Designing a minibinder against small ribosomal subunit protein uS9

An arginine on a strand of small ribosomal subunit protein uS9 offers a binder both a positive charge to pair with and a long side chain to lie against. It belongs to the site where a helical minibinder of 91 residues is modelled to sit.

Target sequence: MSETVFAATGRRKEAVARINLKVGGGKFLVNNKSLKDYVKRDTLVDLVNAPMVQTETIGKLDIICRVKGGGLSGQAGAIRLALSRALAELDADLHSTLRKNGFLTRDPRAVERKKYGQPKARKRFQYSKR

Starting binder sequence: GMDEEILEDFDRLYEEYEEVKNRFEELKKEKNPSIAELKKLFFRIANILQELDDTPKSEDEDIEKKRKKYEKKFEKLFEELLNFIEELERQ

Here is the predicted structure of the unmutated complex.
Amino acid sequence: MSETVFAATGRRKEAVARINLKVGGGKFLVNNKSLKDYVKRDTLVDLVNAPMVQTETIGKLDIICRVKGGGLSGQAGAIRLALSRALAELDADLHSTLRKNGFLTRDPRAVERKKYGQPKARKRFQYSKR
Amino acid sequence: GMDEEILEDFDRLYEEYEEVKNRFEELKKEKNPSIAELKKLFFRIANILQELDDTPKSEDEDIEKKRKKYEKKFEKLFEELLNFIEELERQ
């Protein structure tokens, strides 16, 4: 009996993460270590877990992640992005929740300019004192 | 143009960064700052960094230099929040 595996990649600067996930019992391995043992810092664990918390899938998936490059903070960001993308592959209905919470951004390849969006003088709301 | 939209995104992201930074500076002055609110700020700066990374690249070298400047500022705030939260949690 094989289970469907969903896969995705995420990047943050030099860090690249690849995730494979499936329905399971909450296992989260990063480079053969638990997520906590790999990133060490609880706040980074929270960052990585946030997509699953917001989609109510935490504890319901088995995740295997490979990550290389960058530092641990950048790797945590790359893992979160890869996880968010894999969740959207698992269930397309999760995409809107993931985007609303900032875990997915627009598709960098598919951005189109609207025809009637003409250049305007830039109106910047500035908080700086300059 | 695409370059103008990139610069508008940079301006918006910088404003969001300033909001996070200013609120963080206020929280640092409090006797018992809320760890939950600090974590929300940390998630906001993480999202700002991700959005900056996903903004389309430009052939204009001045725009890419500005992207790197903003990235450094945003990363500094990210690390400051991360470290501050963990220091509070150790107490």

At the start, this arginine, target R12, meets binder D53, E71 and E75. Binder F42, F43 and L82 cover the target helix around T43 and L47. All structures and outcomes here come from computational prediction, and none is measured. Each variant is built on the best design so far, the incumbent, and compared with it. Substitutions always refer to the binder.

Problem 1. Do D9N, F42L and K69R together favour binding or disfavour it?

Solution. They are predicted to favour it greatly, and all are carried forward. Binder N9 gives up the salt bridge to target R106, L42 only grazes target T43 where phenylalanine lay against T43 and L47, and R69 brushes target R130. The pose shifts, bringing binder I85 onto target T43. The smaller residue at 42 may let the helices settle differently, but the contacts do not readily explain so large a gain.

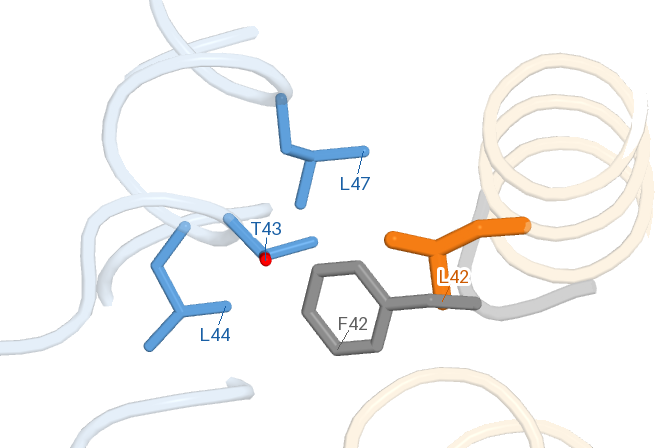
F42L beside target T43, L44 and L47, with the old side chain in gray, the new one in orange and target residues in blue. In every panel, a dashed line is a polar contact in that particular model; a bond that most other predictions lack is treated as absent in the text.

Problem 2. What consequence does E5R have for binding to the target?

Solution. Almost none is predicted, so the incumbent stays. Binder E5 rests against target V111, while the arginine, in a shifted pose, skims target V111, E112, K115 and Y116. Such glancing contacts seem to add little.

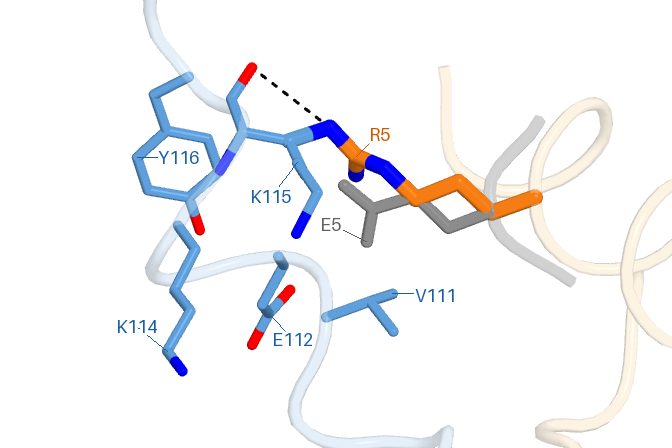
E5R near target V111, E112, K115 and Y116.

Problem 3. Is binding enhanced in the variant with E5W, I63L and E86D?

Solution. Yes, predicted binding is enhanced, and this becomes the incumbent. Binder W5 lies against target K115 as well as V111, plausibly because a broad ring suits their hydrocarbon portions. Binder D86 keeps the salt bridge to target R41 and adds a hydrogen bond to target T43, while position 63 stays out of contact. New salt bridges also join binder E8 to target K115 and binder E51 to target R106. No single substitution can take the credit.

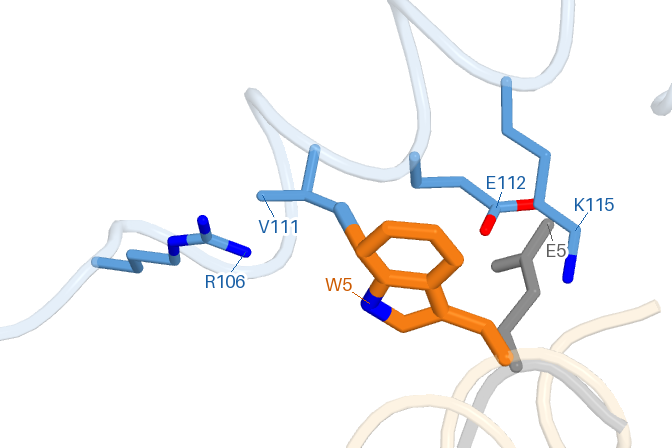
E5W near target R106, V111 and K115, with the old binder laid onto the new pose.

Problem 4. If the D53Y variant were made, would it lose grip on the target?

Solution. Yes, its predicted grip would loosen sharply, and it is discarded. Binder D53 forms a salt bridge with target R12 and a hydrogen bond to the backbone of target K13. Tyrosine merely leans on both, and binder L49 and E71 also lose hold of the arginine. A neutral ring appears to be a poor replacement for a compact acid at this basic patch.

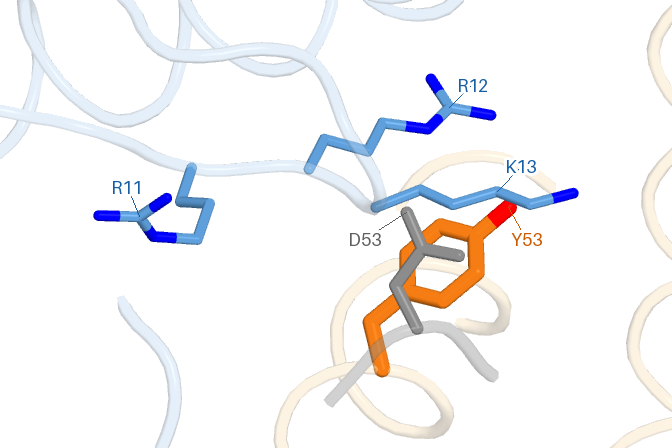
D53Y beside target R11, R12 and K13.

Problem 5. Do R12A, D53Y and F78Y together favour binding or disfavour it?

Solution. They strongly disfavour it in the prediction, so the incumbent stands. Removing the binder's own R12 takes a positive charge away from target R106. Binder Y78 keeps the phenylalanine's contacts with target L47 and S73, adding hydrogen bonds to target R12 and the S73 backbone. Yet D53Y again removes its salt bridge and, being harmful alone, is the likely cause.

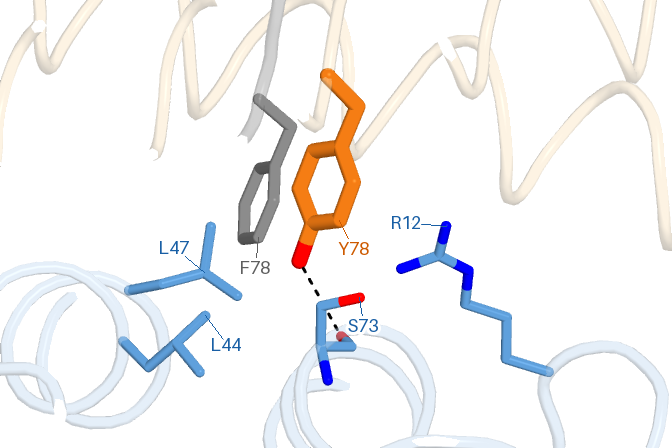
F78Y among target R12, L44, L47 and S73.

Problem 6. What consequence do W5E, F43Y and L82F have for binding?

Solution. Predicted binding becomes much weaker, and the variant is dropped. In the incumbent, binder W5 covers target V111 and K115, F43 sits on target D46, L47 and A50, and L82 fits against target R41, T43 and L44. The variant cannot be placed reliably, so its contacts are unknown and crowding by the larger side chains is only a guess.

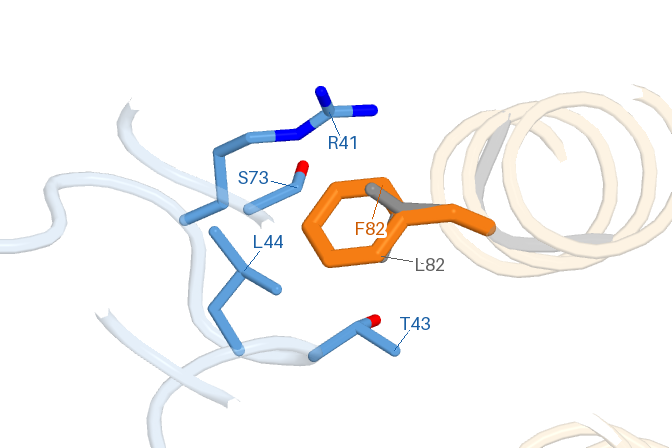
L82F near target R41, T43 and L44, with the variant laid onto the earlier design's pose.

Problem 7. Is binding enhanced by G1T, D54Y and L82Y?

Solution. No, it is predicted to diminish, and none is kept. Binder Y54 trades the aspartate's hydrogen bond with target T105 for one to the backbone of target R11, and T1 makes only faint contact. Binder Y82 keeps the leucine's partners, but nearby N83 and D86 lose their hydrogen bonds to target R41 and T43, and I85 leaves that threonine. The ring may be displacing its neighbours.

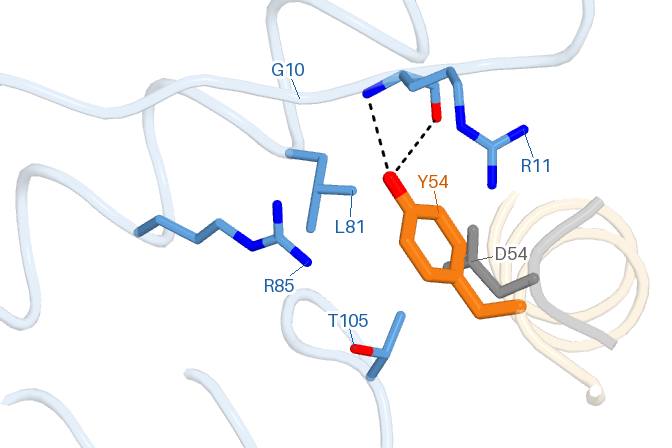
D54Y among target R11, L81 and T105.

Problem 8. If the E75Y variant were made, would it lose grip on the target?

Solution. Yes, its modelled grip would loosen greatly, so the glutamate stays. Binder E75 forms salt bridges with target R12 and K13, whereas tyrosine hardly reaches target R12 and S73. The pose shifts, taking binder W5 off target V111 and binder F78 off target L47. Lost charge, added bulk or both could be responsible.

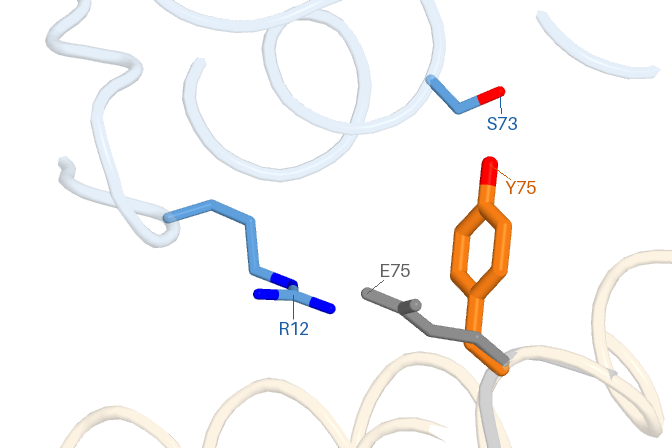
E75Y near target R12 and S73, with the old binder laid onto the new pose.

Problem 9. Do A46F, I85F and D86S together favour binding or disfavour it?

Solution. They are computed to disfavour it heavily and are set aside. Binder A46 scarcely meets the target, while F46 presses against target R12, L47, A76, G77 and R80. Binder D53 loses its salt bridge to target R12, perhaps because the ring intrudes. Binder F85 stays on target T43, but S86 forfeits the aspartate's bonds to target R41 and T43. More contact need not mean a better interface.

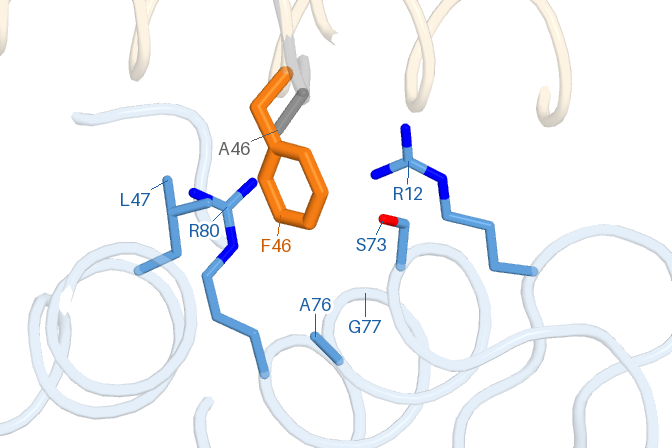
A46F among target R12, L47, A76, G77 and R80.

Problem 10. What consequence do F43Y, E79N and N83H have for binding?

Solution. Binding is expected to become far weaker, and the incumbent remains. The substitutions alter binder F43, which lies on the target helix, and binder E79 and N83, which hydrogen-bond to target S73 and R41 respectively. No dependable pose emerges to show what replaces those contacts. F43Y is shared with variant 6, which casts suspicion on its added hydroxyl without isolating it.

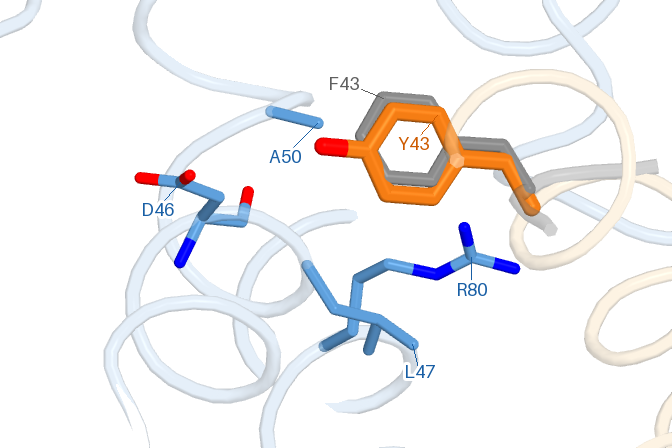
F43Y beside target D46, L47, A50 and R80.

Problem 11. Is binding enhanced by D53E, E71A and E75D?

Solution. No, predicted binding is diminished, and the variant is not adopted. Binder E53 and D75 preserve the salt bridges of the acids they replace, but A71 abandons target R12 and K13. Thinning the negative charge around this basic pair is a plausible cause, though the altered side-chain lengths may also matter.

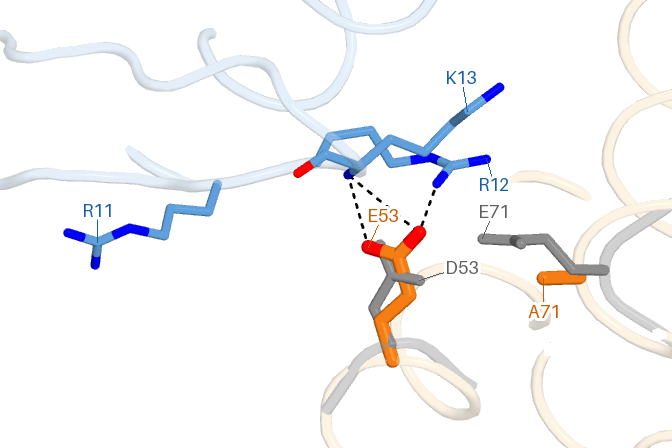
D53E and E71A beside target R11, R12 and K13.

Problem 12. Would a variant with E4Q, E51Q and L82Y lose grip on the target?

Solution. Yes, its predicted grip would be far looser, and it is rejected. Binder Q4 loses a faint contact with target K115, and Q51 rests on target T105 instead of pairing with target R106. Binder Y82 keeps the leucine's neighbours. Elsewhere, binder D53 and E71 both lose their salt bridges to target R12, so some of the damage may be indirect.

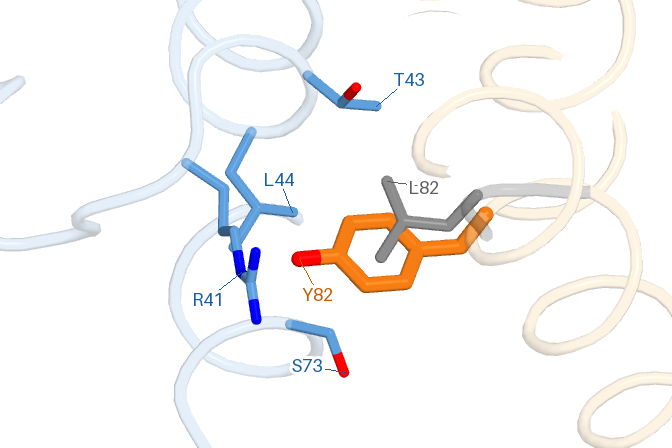
L82Y beside target R41, T43 and L44.

Problem 13. Do F43Q, L82F and D86H together favour binding or disfavour it?

Solution. They disfavour predicted binding severely, leaving the incumbent in place. The variant removes the binder's ring over target L47 and A50, enlarges the residue against target L44, and takes away the acid paired with target R41. Any of these could matter, but its placement is too uncertain to tell.

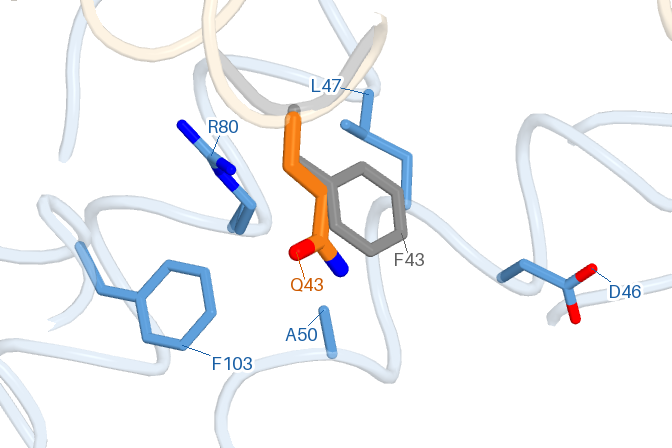
F43Q near target D46, L47 and A50, with the variant laid onto the earlier design's pose.

Problem 14. What consequence do R12D, E75W and E79F have for binding?

Solution. Modelled binding becomes much weaker, and nothing is carried forward. Binder D12 has no lasting target contact. Binder W75 lies on target S73 and G74 in place of the salt bridges to target R12 and K13, and F79 touches target S73 without the former hydrogen bond. Binder D53 and E71 also lose their pairing with target R12. As in variant 8, an aromatic at 75 seems to unsettle the charged network.

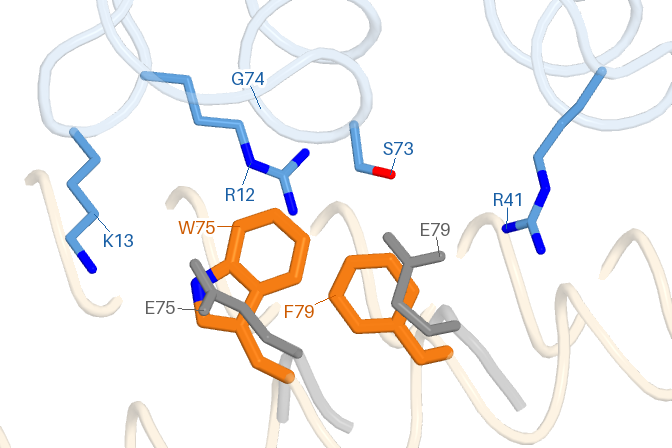
E75W and E79F near target R12, K13, S73 and G74.

Problem 15. Is binding enhanced by G1N, L49A and E89Y?

Solution. No, it is essentially unaltered in the prediction, so the incumbent holds. Binder position 1 stays clear of the target, and A49 retains little of the leucine's contact with target R12. Binder Y89 lies on target D42 and T43 and hydrogen-bonds to target D46, where glutamate put like charges together. The pose shifts, and binder E71 loses its salt bridge to target R12. Gains and losses may cancel.

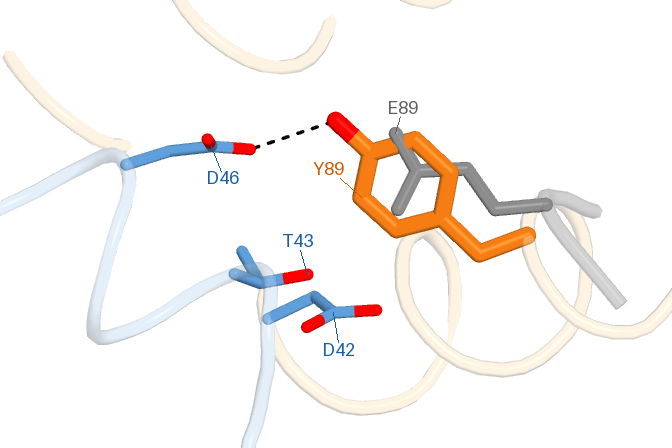
E89Y beside target D42, T43 and D46.

Problem 16. If the E89R variant were made, would it lose grip on the target?

Solution. No, its predicted grip would tighten, and it becomes the incumbent. Binder R89 keeps the hydrogen bond to target T43, rests against target D42 and forms a salt bridge with target D46, against which binder K39 now also settles. This substitution stands alone, and its benefit probably comes from turning repulsion into attraction.

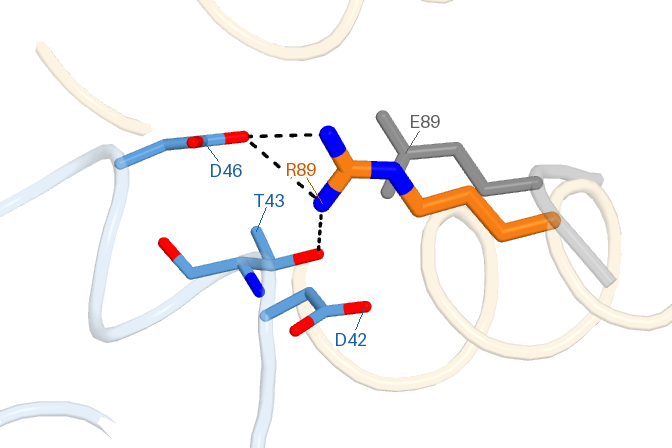
E89R beside target D42, T43 and D46.

Problem 17. Do Y14F, N47T and E75D together favour binding or disfavour it?

Solution. Neither, it seems from the prediction, and the incumbent is retained. Binder position 14 has no steady contact either way. Binder T47 keeps the hydrogen bond to target R80 and bonds to the backbone of target G102 instead of N101. Binder D75 pairs with target K13 but no longer with target R12. These conservative substitutions appear to preserve enough of the original chemistry.

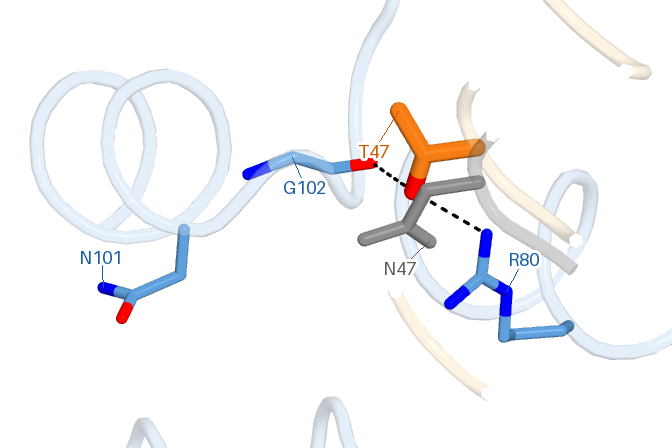
N47T beside target R80, N101 and G102.

The best design overall is variant 16, which carries E5W, D9N, F42L, I63L, K69R, E86D and E89R. It is predicted to bind far better than the start, with a confidently modelled interface.

Final binder sequence: GMDEWILENFDRLYEEYEEVKNRFEELKKEKNPSIAELKKLLFRIANILQELDDTPKSEDEDLEKKRKRYEKKFEKLFEELLNFIDELRRQ

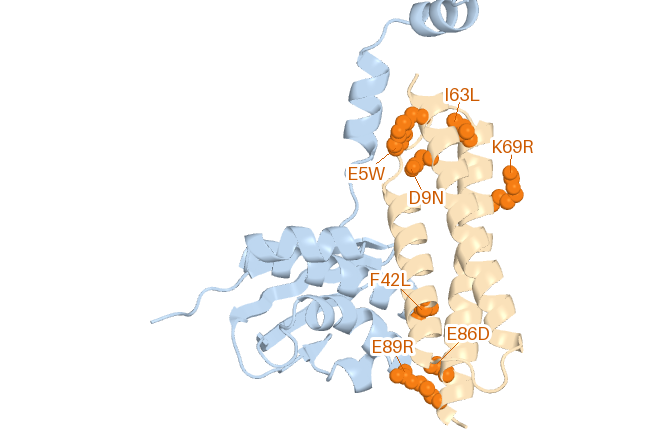
The whole final complex, with the target in pale blue, the binder in pale orange and side chains that differ from the start as orange spheres.

For this target, the predictions favour acids at binder positions 53, 71 and 75, facing target R12 and K13. The evidence is clearest at 53 and 75, where tyrosine alone is very costly, although aspartate appears tolerable at 75. Further along the site, they favour an acid at binder 86 for target R41 and an arginine at binder 89 for target D46.

Against the target helix bearing T43, L44 and L47, the favoured design keeps phenylalanine at binder 43, leucine at 82 and a small residue at 46, though these positions are only ever varied alongside others. Binder W5 on target V111 and the smaller leucine at binder 42 likewise arrive as parts of favourable combinations. Polar binder residues N47, Q50 and D54 supply hydrogen bonds to target R80 and the loop from target N101 to T105.

The predictions argue against swapping the acids near target R12 for aromatics, adding bulk at binder 43, 46 or 82, and leaving a negative charge beside target D46.